# Fitting a helical minibinder to a fungal serine hydrolase

A surface that mixes exposed hydrocarbon with charged groups poses a double problem: a binder must cover the nonpolar side chains without stranding nearby charges away from water. The site considered here, on a serine hydrolase domain-containing protein from Aspergillaceae, is of this kind, and most of its charges are acidic.

Target sequence: MRFLCLHGGGTNGEIFEIQIGGLRQMLEKSGHRFTFMNGKMSANVEEELEGIVDGPFYNHYARGSSPGSSVLEAFDHTKRFIADEGPFDAVIGFSQGAALAASLLVHQRRTRPAEPPLFRAAVFICGAAPWETTGLKHIVPQPDTYPITIPTANIVGKADALFPEGVSLYELCEPTKAAFYDHGSKHMVPFDAKNTEEMVRVIEETVAKASRG

Starting minibinder, 67 residues: MTKKEEYIEETIKTLEALERLFPDLDKKVKDAGGDDEKILDLYEDFKFRVLFAIRTIEYYIEKAKKQ

The two are predicted to dock like this:
């Protein structure tokens, strides 16, 4: 599969490529490919990476209590990138990047339900809570309502301050097609061999579900 | 194989060997510090920064090799 890759806030596509280097090394052996998109908004570096990475750094949409119209702008930017660099089969996102992917999928399903999904599979790593198109409210899980209907891999860290948001994103995903893996650590893509192998397995399982139909 | 390619392979192998020290070091830090939250937090931050730096070096070495 060709994956569109969406970085976390205060980073960039190259940083995300480095962060998932272990995953990429294993997944590329199966013929998967990865393309990295930068957000359009300038940002300060993510605190945990300060002093060990070079800029420029980006957000996809405004950080804070209300990203507002920057959410729709992020959707437009992403769709233009897909038109120019695609097609893509799947999306993989970290933190804000996962939230963007989820928000865009929900938006497309609500506004263009007759069109094929933009992605056949999605991977959310330490996902932040997705936004309604207005950027004024989060998309909140509702009983027996699953606006993300494609196969998903939901990777979270139990020690992540955003763990509740990652679970909220997982609860938006159709449960018979959603995989869940807790890597047990903080807000990060873990580097150890065990977590890398487990993450690869759930991603490949999700890809297999998308290939079957 | 060129001399540059030999240095690249040797460098990557050395970085991987350094990475492989962490499982043993994890045990040693826990044995020395016990369940002290400050020691464990400092160690995990150090480990993260070193591992990320290793991955960054490997990334740029591989990128330069393709050019």
């Amino acid at each position: 599969m060709r994956f569109l890759c969406l970085h976390g806030g205060g980073t960039n596509g190259e940083i995300f490529e480095i962060q998932i280097g272990g995953l990429r090394q294993m997944l590329e052996k199966s013929g998967h490919r990865f393309t990295f998109m930068n957000g359009k908004m300038s940002a300060n570096v993510e605190e945990e990476l300060e002093g060990i990475v070079d800029g420029p750094f980006y957000n996809h949409y405004a950080r804070g209590s209300s990203p507002g119209s920057s959410v729709l702008e992020a959707f437009d930017h992403t769709k233009r990138f897909i038109a120019d660099e695609g097609p893509f089969d799947a999306v993989i996102g970290f933190s804000q990047g996962a939230a963007l992917a989820a928000s865009l999928l929900v938006h497309q399903r609500r506004t263009r339900p007759a069109e094929p999904p933009l992605f056949r599979a999605a991977v959310f790593i330490c996902g932040a809570a997705p936004w309604e198109t207005t950027g004024l409210k989060h998309i909140v899980p509702q009983p027996d309502t699953y606006p993300i209907t494609i196969p998903t891999a939901n990777i979270v860290g139990k020690a992540d301050a955003l763990f509740p948001e990652g679970v909220s994103l997982y609860e938006l995903c159709e449960p018979t097609k959603a995989a869940f893996y807790d890597h047990g650590s903080k807000h990060m893509v873990p580097f150890d061999a065990k977590n890398t192998e487990e993450m690869v397995r759930v991603i490949e399982e999700t890809v297999a579900k998308a290939s079957r139909g | 194989m060129t001399k540059k390619e030999e240095y690249i392979e040797e460098t990557i192998k050395t970085l991987e060997a350094l990475e492989r020290l962490f499982p043993d070091l994890d045990k040693k830090v826990k044995d020395a510090g016990g369940d002290d939250e400050k020691i464990l937090d400092l160690y995990e931050d150090f480990k993260f920064r070193v591992l990320f730096a290793i991955r960054t070096i490997e990334y740029y070495i591989e990128k330069a090799k393709k050019q």

All structures and outcomes here are computed predictions, and no binding has been measured. Each step makes substitutions in the working design, the best binder so far, and is judged against it.

## 1. F48→M and R49→L

Binder F48, on the second helix, rests against target L49, M188 and F191, while binder R49 hydrogen-bonds to the backbone of target E50. The variant scores below the starting design and is dropped. Methionine reaches only target M188, and leucine trades the hydrogen bond for contact with target I52. These losses probably outweigh a new salt bridge between binder D45 and target K186.

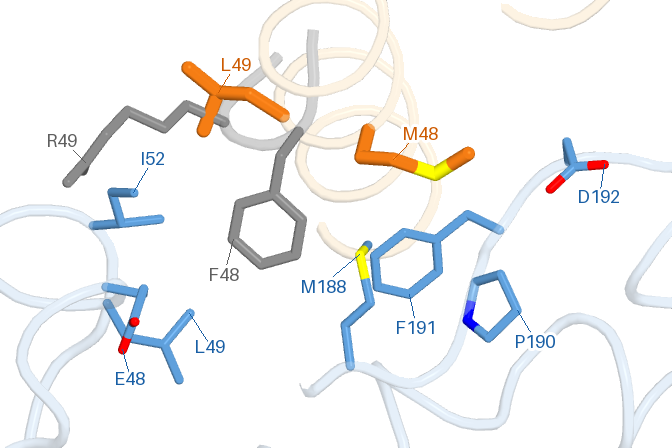
F48→M and R49→L near target L49, I52, M188 and F191, with old side chains gray, new ones orange and target residues blue. These views use one predicted model apiece and draw its polar contacts as dashes; the description keeps to bonds found in a majority of the models.

## 2. F48→H, R49→K and Y59→H

The same positions change along with binder Y59, which lies against target E14, E17 and I18 and hydrogen-bonds to E17. The combination is predicted to improve binding and becomes the working design.

Binder H48 keeps contact with target M188 and F191, the lysine lies along target E48 and I52, and binder H59 shifts the hydrogen bond to target E14. Binder D45 and A53 also engage target K186 and I52, respectively. Histidine's compact, polar ring may suit these acidic surroundings, although no single substitution can be credited.

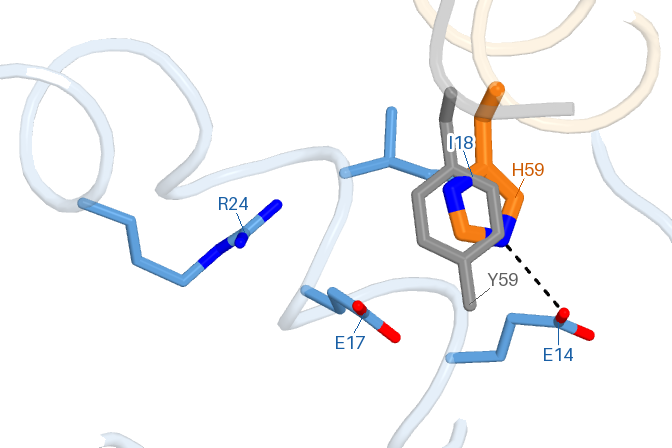
Y59→H beside target E14, E17 and I18.

## 3. H48→W, K49→R and T56→S

Binder H48 touches target M188 and F191, binder K49 target E48 and I52, and binder T56 target I18. Replacing them is predicted to impair binding, so all are retained. Tryptophan adds target L49 and serine still meets target I18, but arginine exchanges its packing for a hydrogen bond to the backbone of target E48. Binder F52 and A53 lose target I15 and I52, respectively, suggesting a looser central fit.

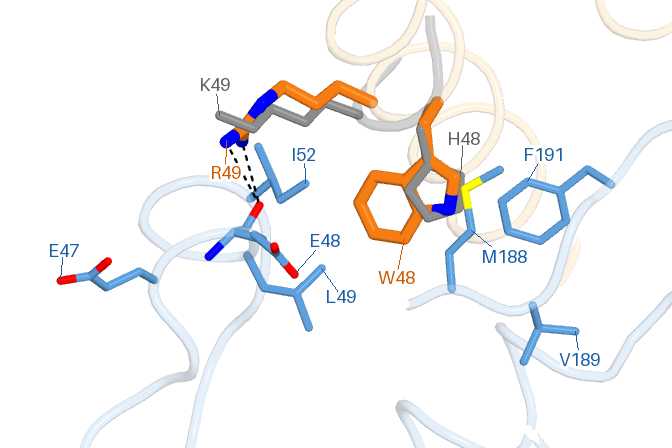
H48→W and K49→R among target E48, L49, M188 and F191.

## 4. D36→S and L51→N

Binder D36 has no lasting contact with the target, whereas binder L51 leans on target F191. This pair scores above the working design and is carried forward. Asparagine still touches F191, and serine stays out of contact. On the first helix, binder K13 gains a salt bridge to target D54. That attraction may help, although binder E10 also nears this acid and binder A53 loses target I52.

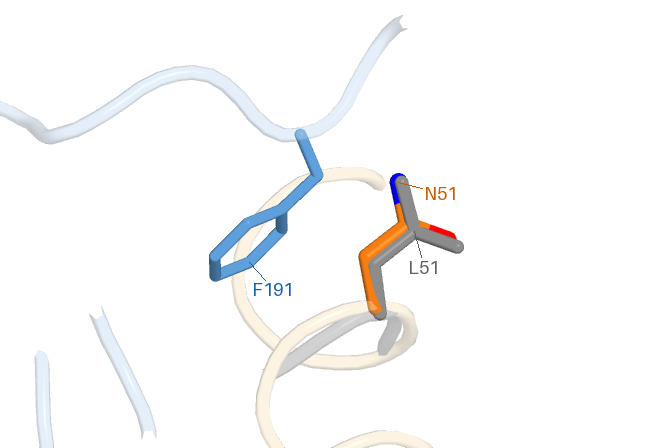
L51→N next to target F191.

## 5. A17→N and K49→F

Binder A17 and K49 both touch target I52, and the lysine also meets target E48. The variant scores far below the working design and is discarded. Phenylalanine retains only I52, while asparagine makes no steady contact. The bridge to target D54 disappears, and binder F52 loses target F191. A polar amide may be poorly suited beside isoleucine, as may the loss of positive charge beside glutamate.

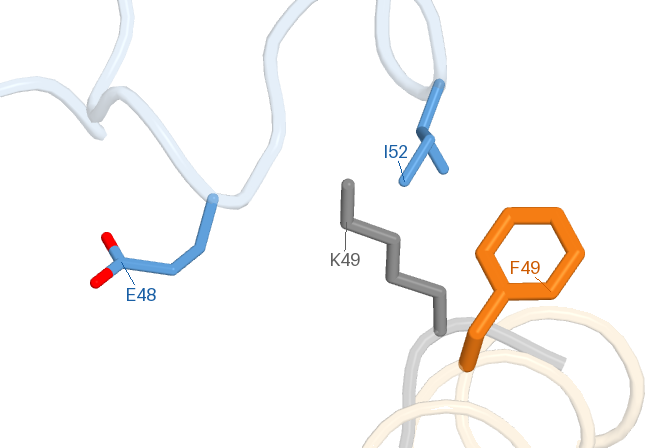
K49→F beside target E48 and I52.

## 6. D41→Q and H48→G

Binder D41 forms a salt bridge with target K186, and binder H48 covers target M188 and F191. These substitutions are predicted to impair binding and are not kept. Neither new residue holds the target, and binder F52 parts from target F191. New polar contacts from binder K49 and K63 apparently cannot compensate for releasing this loop.

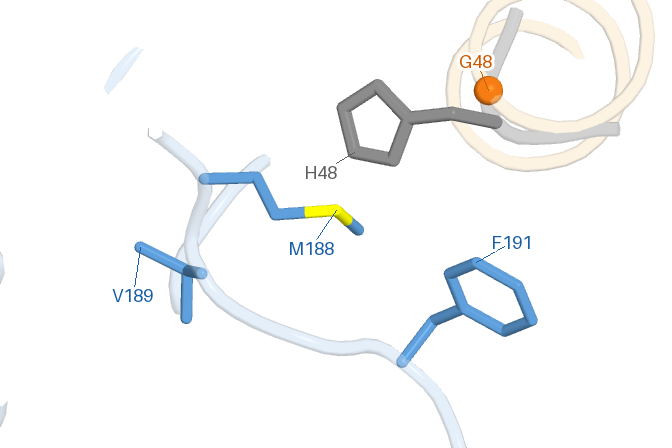
H48→G opposite target M188, V189 and F191.

## 7. E10→D and R55→E

Binder E10 sits near the like charge of target D54, while binder R55 touches target F191 and hydrogen-bonds to its backbone. Predicted binding is essentially unchanged, and the working design stands. Aspartate preserves the repulsion, and glutamate touches F191 without the hydrogen bond, which therefore seems dispensable. Binder Y60 and K63 leave target E14, the lysine pairing with target E17 instead.

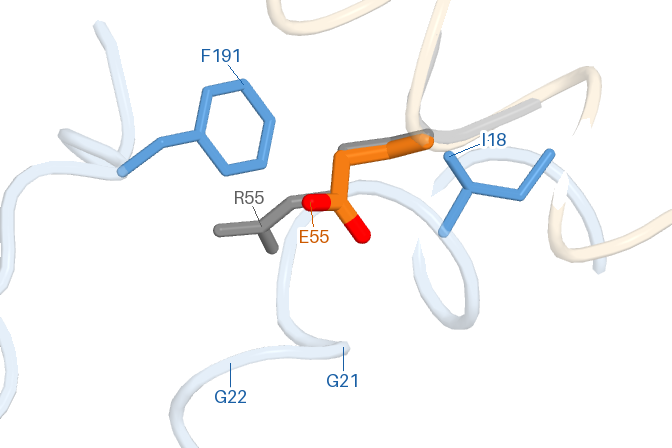
R55→E near target I18 and F191.

## 8. L25→F and R55→A

Binder L25 makes no persistent target contact, and binder R55 still holds target F191. The variant scores above the working design and replaces it. Alanine keeps contact with F191 but gives up the hydrogen bond, and phenylalanine finds no partner on the target. The contacts do not explain the gain.

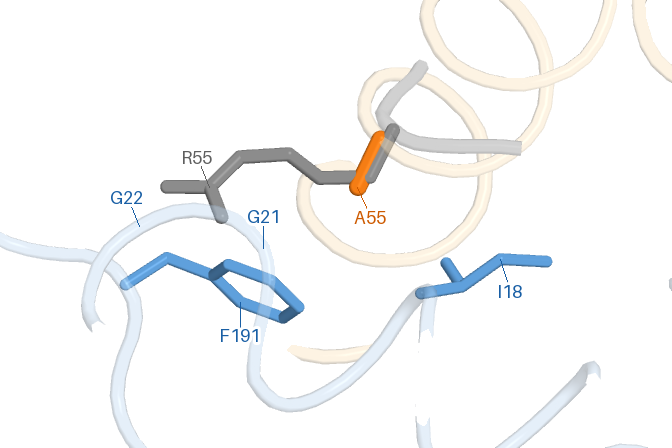
R55→A near target I18, G21, G22 and F191.

## 9. K13→Y, D41→W and A55→I

Binder K13 and D41 bridge to target D54 and K186, respectively, and binder A55 touches target F191. Together the substitutions are predicted to impair binding greatly, and none is adopted. Tyrosine spreads over target I52, V53 and D54, and isoleucine adds target I18, but tryptophan makes no stable contact. Losing the salt bridges, along with some packing by binder F52 and H59, plausibly costs more than the new contacts return.

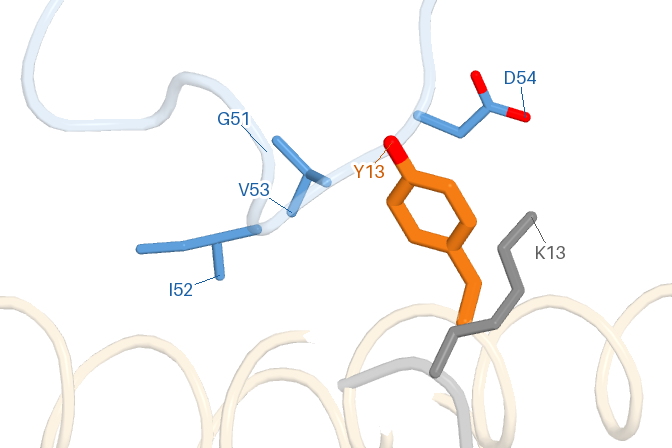
K13→Y alongside target I52, V53 and D54.

## 10. K13→R, A17→M and F52→G

Binder K13 pairs with target D54, and binder A17 grazes target G51 and I52. Binder F52 nestles among target I15, I18, Q19, L49, I52, V53 and F191. The variant scores far below the working design and is set aside. It cannot be placed reliably on the target, so its contacts are unknown. Removal of the central ring is the likeliest cause, and glycine also tends to destabilize helices, but the effects are not separated.

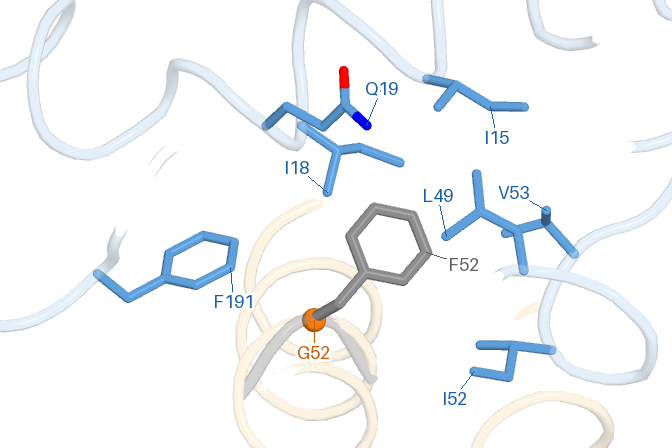
F52→G, overlaid on the earlier design's pose, amid target I18, L49, I52 and F191.

## 11. K49→R and F52→L

Binder K49 lies along target E48 and I52, near the hydrophobic patch occupied by binder F52. The pair scores about level with the working design, which is retained. Leucine reaches only target L49 and F191, while arginine keeps the lysine's packing and adds hydrogen bonds to the backbone of target E47 and E48. These bonds may offset the smaller hydrophobic footprint.

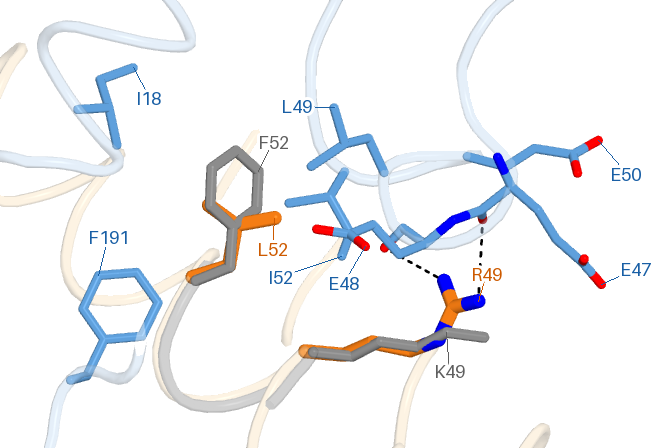
F52→L and K49→R with target E47, E48, L49 and F191.

## 12. H48→F and A55→Q

Binder H48 and A55 both meet target F191, with the histidine also touching target M188. The change is predicted to impair binding and is rejected. Phenylalanine extends to target E48 and L49, and glutamine stays on F191, but binder D45 loses its bridge to target K186. Again, extra packing may be a poor exchange for a charge pair.

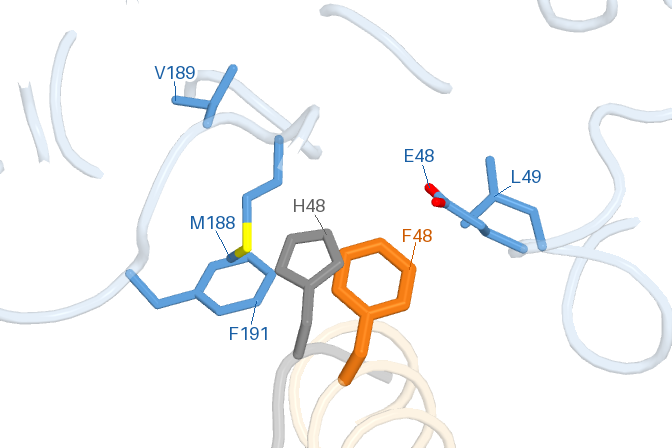
H48→F among target E48, L49, M188 and F191.

## 13. T14→P and T56→V

Binder T14 brushes target I52, and binder T56 rests on target I18. Predicted binding hardly moves, so the threonines stay. Proline remains at the fringe of I52, valine adds target V53, and binder K13 settles along target G51, I52 and V53. Proline's usual cost within a helix may cancel the extra packing.

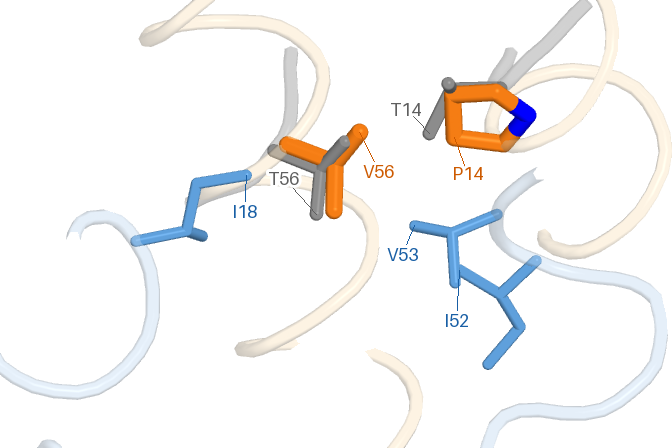
T56→V and T14→P near target I18, I52 and V53.

## 14. H48→E and N51→R

Binder H48 contacts target M188 and F191, sharing the latter with binder N51. This variant scores below the working design and goes no further. Arginine maintains contact with F191, but the new glutamate touches only M188. A carboxylate is probably a poor cover for this nonpolar surface, especially near the target's own E48.

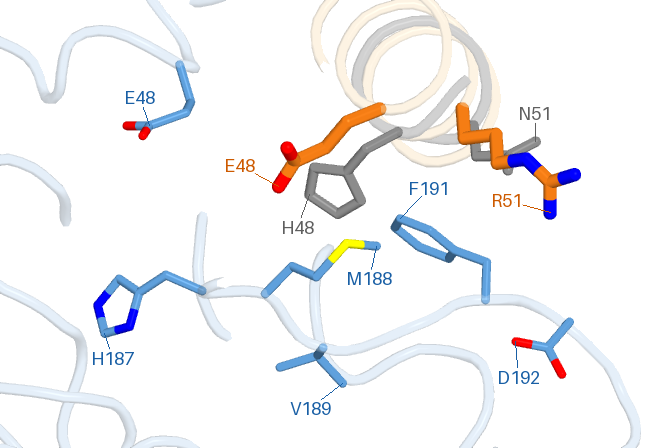
H48→E and N51→R near target E48, M188 and F191.

## 15. H48→W and F52→Y

Binder H48 lies on target M188 and F191, beside binder F52 in the central hydrophobic patch. The larger rings are predicted to impair binding and are not adopted. Tyrosine preserves the phenylalanine's contacts, while tryptophan adds target L49 and a hydrogen bond to the backbone of target V189. The contacts offer no clear explanation, though crowding or burial of the hydroxyl is possible.

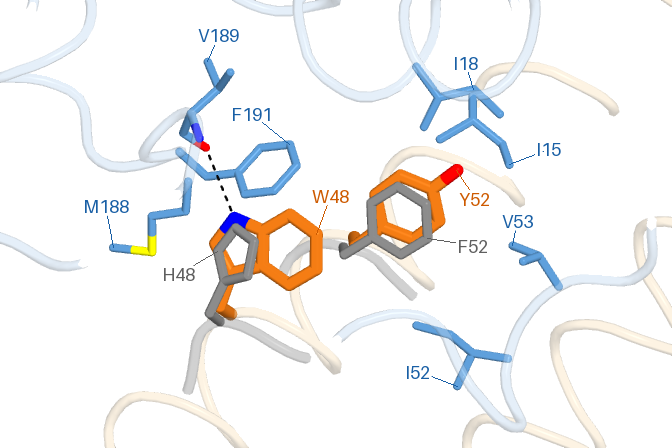
F52→Y and H48→W among target I18, I52, M188, V189 and F191.

## The resulting design and the demands of the site

The best design comes from step 8 and scores far above the start. It carries L25→F, D36→S, F48→H, R49→K, L51→N, R55→A and Y59→H, and its interface is predicted with confidence.

Final sequence: MTKKEEYIEETIKTLEALERLFPDFDKKVKDAGGDSEKILDLYEDFKHKVNFAIATIEHYIEKAKKQ

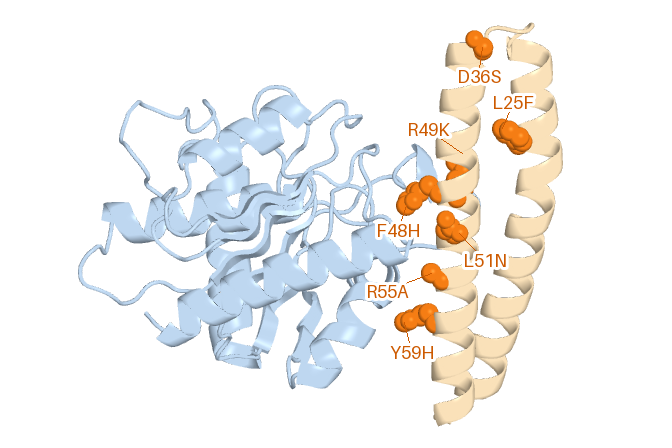
The final complex, with the target pale blue, the binder pale orange and side chains that differ from the start as orange spheres.

The predictions favor a hydrophobic center with polar, charge-matched edges, although preferences at individual positions remain inferences because substitutions always come in groups. Binder F52 supplies the center, spanning target I18, I52 and F191, and leucine is tolerated there alongside binder R49. Around it, the binder fares best with histidine at 48 against target M188 and F191, a long positive side chain at 49 by target E48, and N51, A55 and T56 as modestly sized neighbors. At the edges, binder H59, Y60 and K63 offer polar partners to target E14, binder K13 pairs with target D54, and binder D41 and D45 pair with target K186.

The predictions argue against glycine at binder position 48 or 52, an acid or larger ring at 48, and trading the salt bridges to target D54 and K186 for more hydrophobic bulk.